# A minibinder for a Sphingobacterium putative mobilization protein

The target was a putative mobilization protein from Sphingobacterium, or possibly one domain of it.

Target sequence: MTDPINIRGRPAKDYPKRLRVVTIKLTESELEELNLMKTQSGMNRMQLIRKKIFASGEVTMVNVKEVLGELSRQGAELGRIGNNLNQLARHANVLAKQGKLHPHVAEELKKMLEEHAAIQKQLDITWRHLLRAIKK

Starting binder sequence: MSEEIRELRELVSKIRKNLDNIDAEDVQRALYLAIRLAMVGDLPGDKKQKAINLAVTLARIAIDPENVSEEQKEGLKEGEKFLEELEKEMQ

Predicted starting complex, target first:
């Protein structure tokens, strides 16, 4: 029993409606594979199916090599910032020993150092997780 | 934030133009503002580096304001130019 195509329905308020249903049967291993792809992508099954079927020509663009390249560039930039922060901290210590470091400067510098360390740690965690994923 | 960037630029300009009589409070205030700019300015990494470089220059000047090197003078000029560009971008 096929659904008739009804092109004379009421005027569409939304661009394109999903009017048809297709049913497929999967083996147990096919279903497990689909569920794994769902878990890894964070998409629901219908979004995933549509993306795999209809995204022809669209690079599923997060090429792992490109992501690794971007993380490496960000890591190098964070390293350069860290060197400058270390210089600032050394000068601030000199000022503190001279009694010339205003408390508000000291507090802001402490916050900046803590924020930088937290970002660097998070990038390292993300990098390790990605490397483990591609090696399996 | 635009007000703090303007104040910082004015302080940097004042320090650069009065190297023979640097006001220590001006340098401390400028250093504080440069650190805040680097933290809360939502700056891309290259501009964040420039804000931190300005803070390093100001801290070095604060340590020994009577002996400002040519490198430190250049750092103030580069910092002032950077802040002028930021002010234009935020208008």
């Amino acid at each position: 029993m096929t659904d008739p195509i009804n092109i004379r329905g009421r005027p569409a308020k939304d661009y394109p409606k999903r009017l048809r249903v297709v049913t497929i049967k999967l083996t147990e291993s096919e279903l497990e594979e689909l569920n794994l792809m769902k878990t890894q992508s964070g998409m629901n099954r219908m979004q995933l199916i549509r993306k795999k079927i209809f995204a022809s020509g669209e690079v599923t663009m997060v090429n792992v090599k490109e992501v690794l390249g971007e993380l490496s560039r960000q890591g190098a930039e964070l390293g350069r910032i860290g060197n400058n922060l270390n210089q600032l901290a050394r000068h601030a210590n000199v000022l503190a020993k001279q009694g010339k470091l205003h408390p508000h400067v000291a507090e802001e510098l402490k916050k900046m150092l803590e924020e930088h360390a937290a970002i660097q740690k998070q990038l390292d965690i993300t990098w390790r997780h990605l490397l483990r994923a591609i090696k399996k | 934030m635009s007000e703090e960037i303007r104040e910082l630029r004015e302080l940097v300009s004042k320090i650069r133009k009065n190297l023979d009589n640097i006001d220590a409070e001006d340098v401390q205030r400028a250093l504080y503002l440069a650190i805040r700019l680097a933290m809360v300015g939502d700056l891309p990494g290259d501009k964040k580096q420039k804000a931190i470089n300005l803070a390093v220059t100001l801290a070095r000047i604060a340590i020994d304001p009577e002996n400002v090197s040519e490198e430190q003078k250049e750092g103030l000029k580069e910092g002032e130019k950077f802040l002028e560009e930021l002010e234009k971008e935020m208008q």

Every structure here, and every gain, loss or lack of change in binding, was computed rather than measured.

## Helix 3 and nearby binder positions

The first variant, Q49M/A62V, was predicted to weaken binding greatly. In the starting binder, Q49 lay against the target's I81 and A62 against its L95, at opposite ends of helix 3. Valine's branched side chain may have crowded a spot suited to alanine, but the variant could not be placed reliably on the target, and neither change could be singled out.

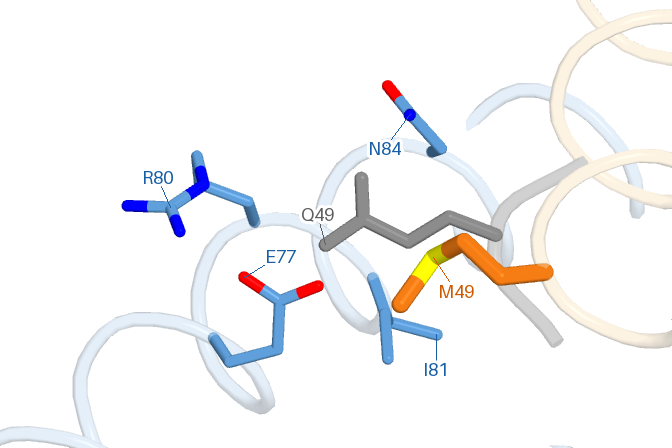
Q49M near the target's E77, R80, I81 and N84, with the old side chain gray, the new one orange and target residues blue. In every panel, a dashed line is a polar contact in that particular model; the text counts only contacts that most of the models share.

The sequence containing L31Q/N53Y bound far more loosely in the model. Binder L31, on helix 2, had touched the target's V105, and N53 had hydrogen-bonded to its N84. No dependable binding arrangement emerged. A polar amide at a hydrophobic contact could have been responsible, as could a bulky ring in place of a small hydrogen-bonding group.

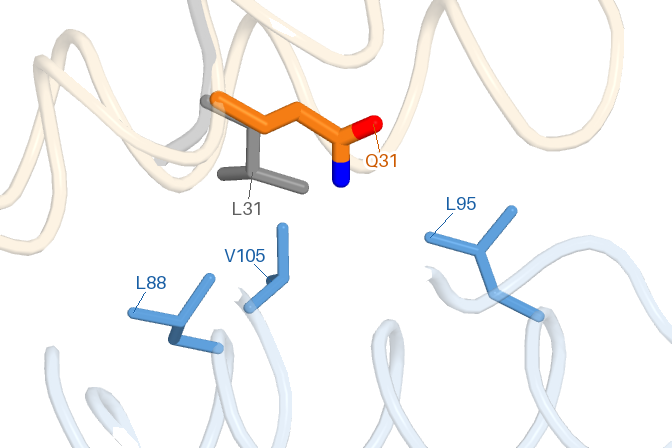
L31Q, overlaid on the earlier design's pose, with the target's L88, L95 and V105.

The model suggested that E10K/V56K left affinity much lower than before. Binder E10, on helix 1, had no lasting contact with the target, whereas V56 had rested against the target's Q87 and L88. A long, charged lysine beside that leucine was the likelier problem, although the variant's position was too uncertain to tell.

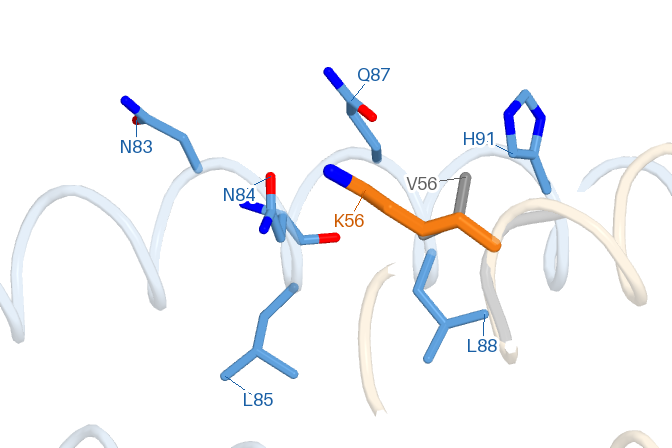
V56K, overlaid on the earlier pose, with the target's N83, N84, L85, Q87, L88 and H91.

Predicted affinity for Q49E/A62R was severely compromised, again with no trustworthy placement. Both changes put charge where the binder had met hydrophobic target residues, I81 and L95. Burying a charge is costly, and arginine also needs far more room than alanine.

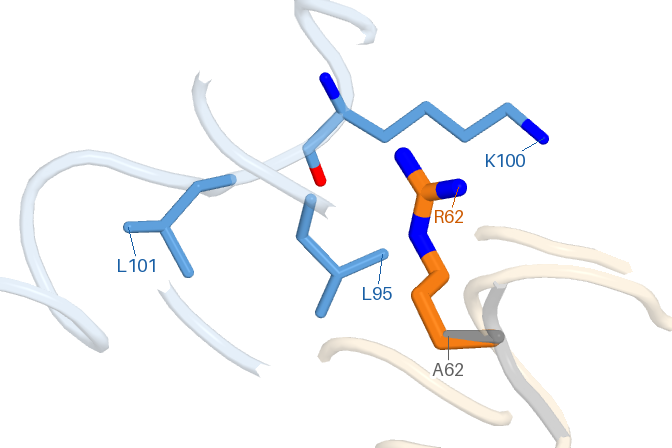
A62R, overlaid on the earlier pose, with the target's L95, K100 and L101.

## Where helices 2 and 3 met the target

With Y32L/I52L, the binder was expected to bind more strongly, and this variant became the current lead. On helix 2, L32 kept the tyrosine's contacts with the target's H104, V105 and E108, so an aromatic ring appeared unnecessary. On helix 3, L52 still touched the target's N84 and L85 and now also reached I81 and M112. Leucine branches farther from the backbone than isoleucine and may have fitted this hydrophobic patch better, though the two changes were never separated.

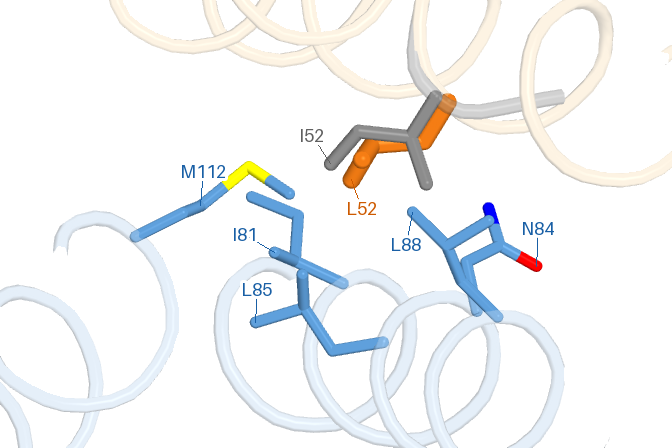
I52L with the target's I81, N84, L85, L88 and M112.

Q28I/I35V sharply weakened predicted binding, and the complex became uncertain. Binder Q28 had hydrogen-bonded to the target backbone at K100 and H102, which an isoleucine side chain cannot do. Binder I35 had nestled among the target's L88, E108, L109 and M112, where the shorter valine may have left a gap.

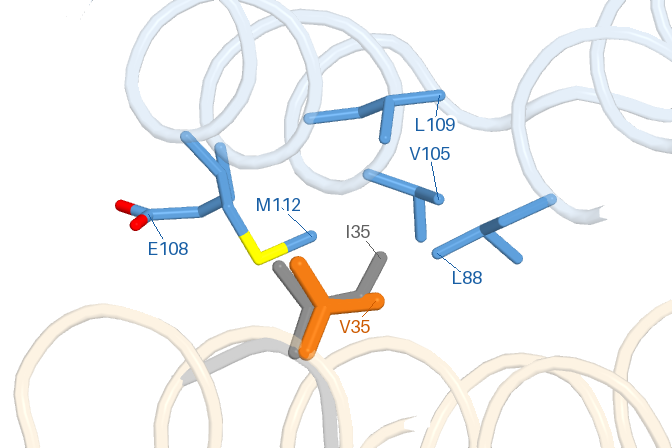
I35V, overlaid on the earlier pose, with the target's L88, V105, E108, L109 and M112.

The sequence containing Q28D/L32S was also computed to bind much more loosely, with no reliable placement. Aspartate is shorter than glutamine and normally cannot donate a hydrogen bond, so it may have failed to engage the target's K100–H102 loop. Serine offered little to replace the leucine's contact with the target's H104, V105 and E108.

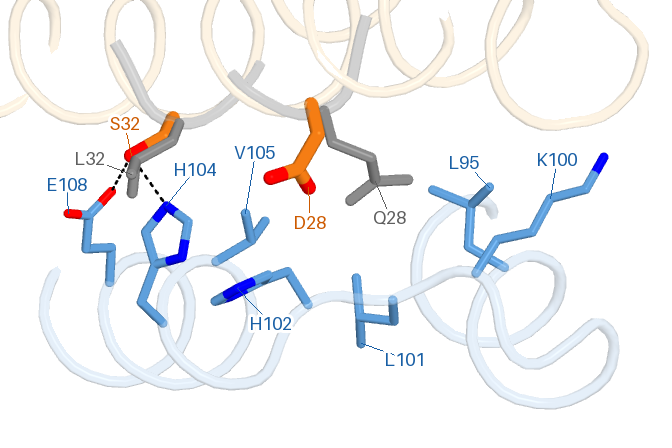
Q28D and L32S with the target's L95, K100, L101, H102, H104, V105 and E108.

The model put affinity for K48L/I63F far below that of the current lead. Binder K48 had touched the target's I81. Binder I63 had lain against the target's H91, V94 and L95, with its backbone hydrogen-bonded to Q98 and K100. A rigid phenyl ring might have disturbed that fit, but the model gave no credible arrangement to inspect.

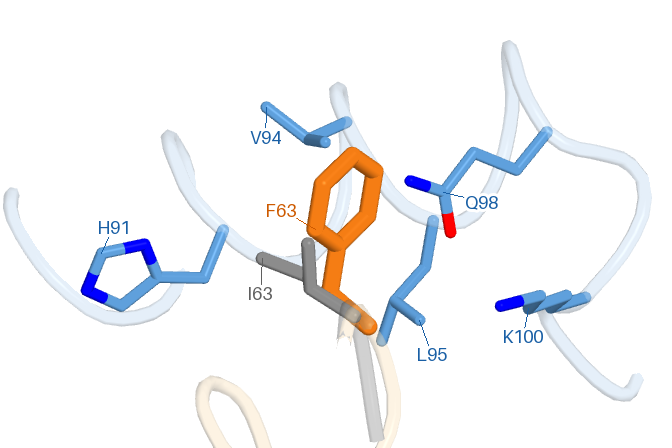
I63F, overlaid on the earlier pose, with the target's H91, V94, L95, Q98 and K100.

Predicted affinity for Q49R/A62V was badly compromised, and the placement was again unresolved. In the current lead, Q49 touched the target's R80, so a second arginine risked repulsion, while A62 still met the target's L95. Every variant that enlarged A62 had fared poorly, but each had also changed Q49.

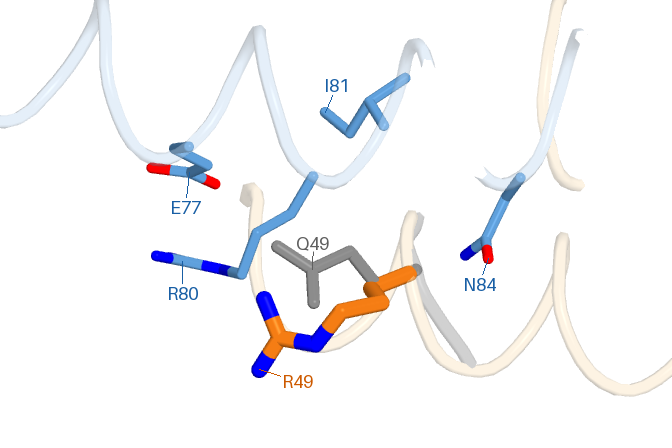
Q49R, overlaid on the earlier pose, with the target's E77, R80, I81 and N84.

## Polar target residues beside binder positions 39, 53 and 56

Changed by M39R/N53Q, the binder was expected to bind more strongly, and this became the current lead. Methionine 39, on helix 2, had touched the target's K111 and M112. Arginine kept those contacts and formed salt bridges with the target's E108 and E115, which plausibly outweighed the nearby positive charge of K111. Binder A38 gained contact with the target's M112 as I35 lost it. Q53 only grazed the target's N84, giving up the earlier hydrogen bond, so the arginine seemed the likelier source of the gain.

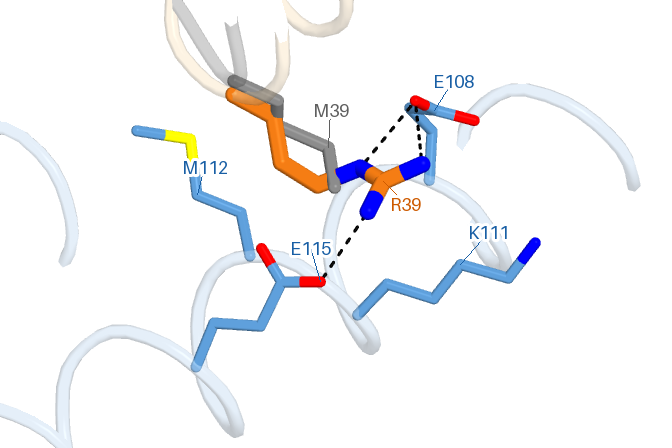
M39R with the target's E108, K111, M112 and E115.

A24S/V56T strengthened predicted binding and was carried forward as the current lead. Binder position 24 had no persistent target contact before or after. T56 stayed against the target's Q87 but lost the valine's contact with L88. Threonine resembles valine in shape, and its hydroxyl might suit a polar neighbour, but the contacts did not explain the gain.

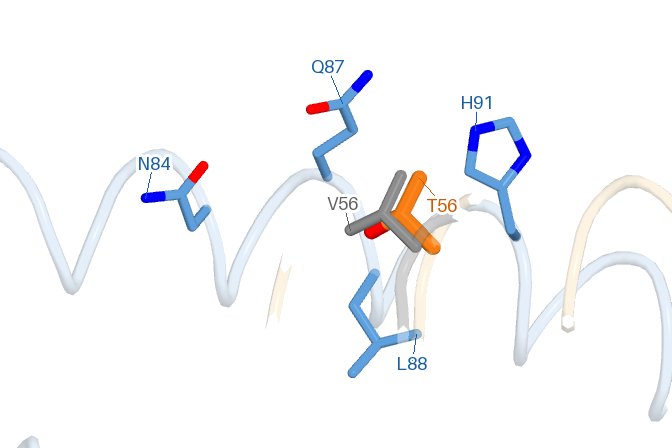
V56T with the target's N84, Q87, L88 and H91.

The sequence containing G45A/T56N bound about as tightly in the model, so the current lead stayed. Binder A45 touched the target's E77, replacing the glycine's backbone hydrogen bond. N56 hydrogen-bonded to the target's Q87 and H91 and to the backbone of N84 and L88. Binder A59 also gained contact with the target's H91, and the A62 backbone bonded to its K100. A richer network brought no clear benefit, perhaps because polar groups must shed water to form it, or because the change at 45 offset it.

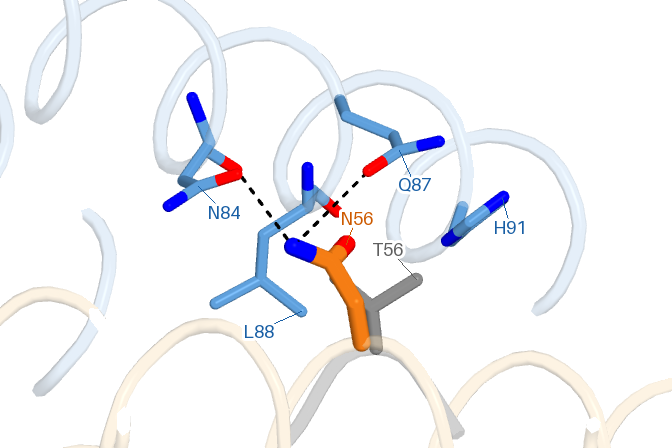
T56N with the target's N84, Q87, L88 and H91.

## Binder position 39 and the helix 3 contacts around H91

The model suggested that R39K/I63M left affinity far lower. Binder M63 kept the isoleucine's contacts with the target's H91, V94, L95 and K100. K39 kept the salt bridge to the target's E115 but not to E108, and binder K48 lost touch with the target's M112. Lysine's compact charged tip may have been unable to span both glutamates as arginine's broad guanidinium group had, though a cost from M63 could not be excluded.

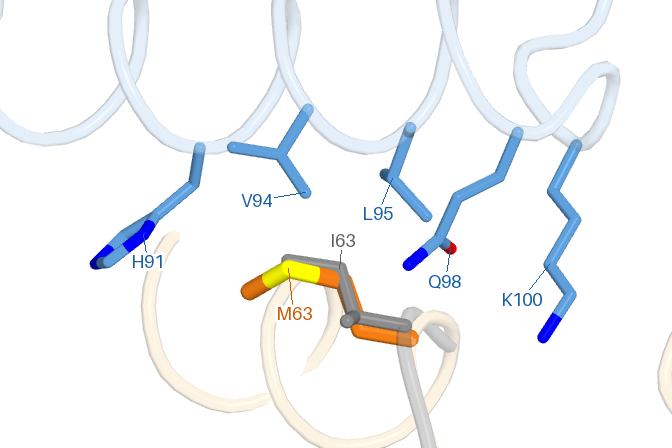
I63M with the target's H91, V94, L95, Q98 and K100.

Computed affinity for R39S/T56K was heavily compromised. Binder S39 touched only the target's M112, with no salt bridges. K56 hydrogen-bonded to the target's N84 and Q87 and touched L88, and binder Q49 and A59 gained contacts. However, Q28 lost its bond to the target's H102, and K48 its contact with M112. The additions along helix 3 apparently could not make up for the losses.

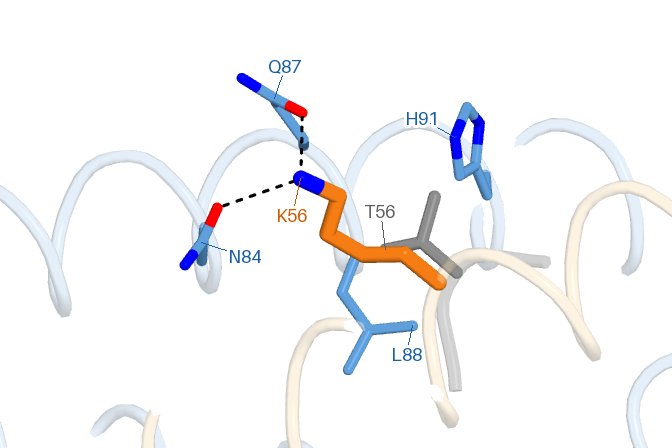
T56K with the target's N84, Q87, L88 and H91.

With R39Y/R60N, the binder was expected to bind much less strongly. N60 touched the target's H91, as R60 had. Y39 covered the target's K111, M112 and E115 but had no charge to pair with the glutamates. Binder I35 traded the target's L88 for M112, which A38 and K48 no longer reached. Bulk at 39 seemed a poor substitute for charge.

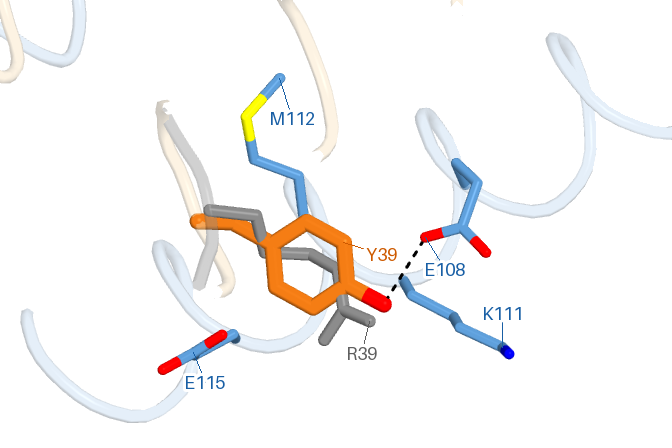
R39Y with the target's E108, K111, M112 and E115.

R39I/T56L greatly weakened predicted binding. Binder I39 touched the target's E108 and M112 without salt bridges, while L56 lay against its N84, Q87 and L88. Binder L52 regained the target's I81, and R60 formed hydrogen bonds to its Q87 and H91. Again, extra contacts on helix 3 did not rescue a variant lacking R39.

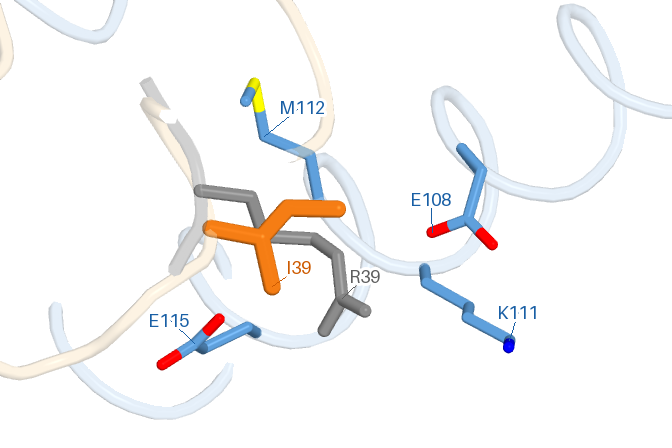
R39I with the target's E108, K111, M112 and E115.

The sequence containing R39G/R60Q bound more loosely in the model. Binder G39 scarcely reached the target's M112, and the salt bridges from both 39 and R36 disappeared. Q28 lost its bond to the target's H102, and I35 its contact with L109. Q60 gained a hydrogen bond to the target's H91, and the A62 backbone one to K100. These may have softened the loss, but the contacts did not clearly explain why it was milder than with the other replacements of R39.

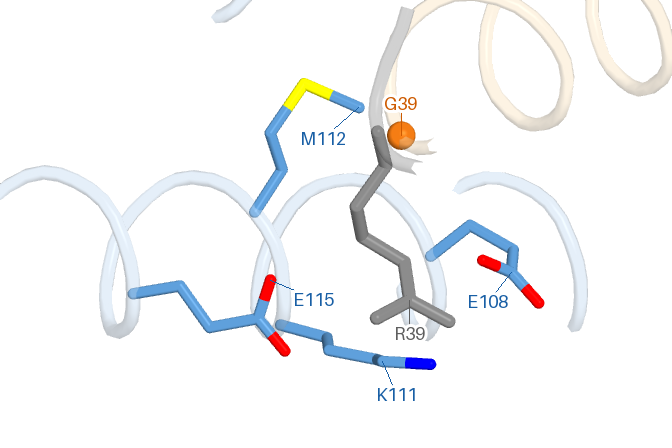
R39G with the target's E108, K111, M112 and E115.

## The interface as a whole

The best design carried A24S/Y32L/M39R/I52L/N53Q/V56T. It was predicted to bind far better than the starting binder, with a confidently modelled interface.

Final binder sequence: MSEEIRELRELVSKIRKNLDNIDSEDVQRALLLAIRLARVGDLPGDKKQKALQLATTLARIAIDPENVSEEQKEGLKEGEKFLEELEKEMQ

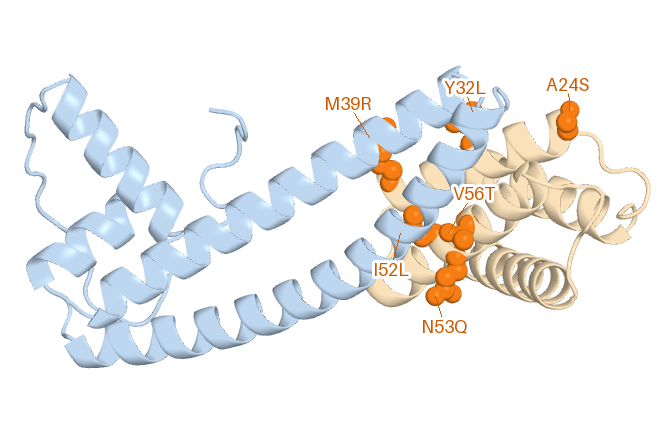
The final complex, with the target pale blue, the binder pale orange and the side chains that differ from the start as orange spheres.

The predictions favored a hydrophobic centre with well-matched polar edges, although paired changes left each position's share uncertain. Binder L31, L32, I35, A38, L52 and A55 covered the target's L85, L88, V105, L109 and M112, while a small A62 and an aliphatic I63 met L95. At the edges, the model preferred glutamine at 28 for the target's loop backbone and a compact polar residue, threonine or possibly asparagine, at 56 beside Q87. The most consistent preference was for arginine at 39, bridging the target's E108 and E115.

The predictions argued against replacing that arginine, even with lysine, and against lysine or leucine at 56. They also disfavored variants that made 31 or 32 small or polar, shortened I35, altered Q28, changed Q49 while enlarging A62, or put a ring at 53 or 63.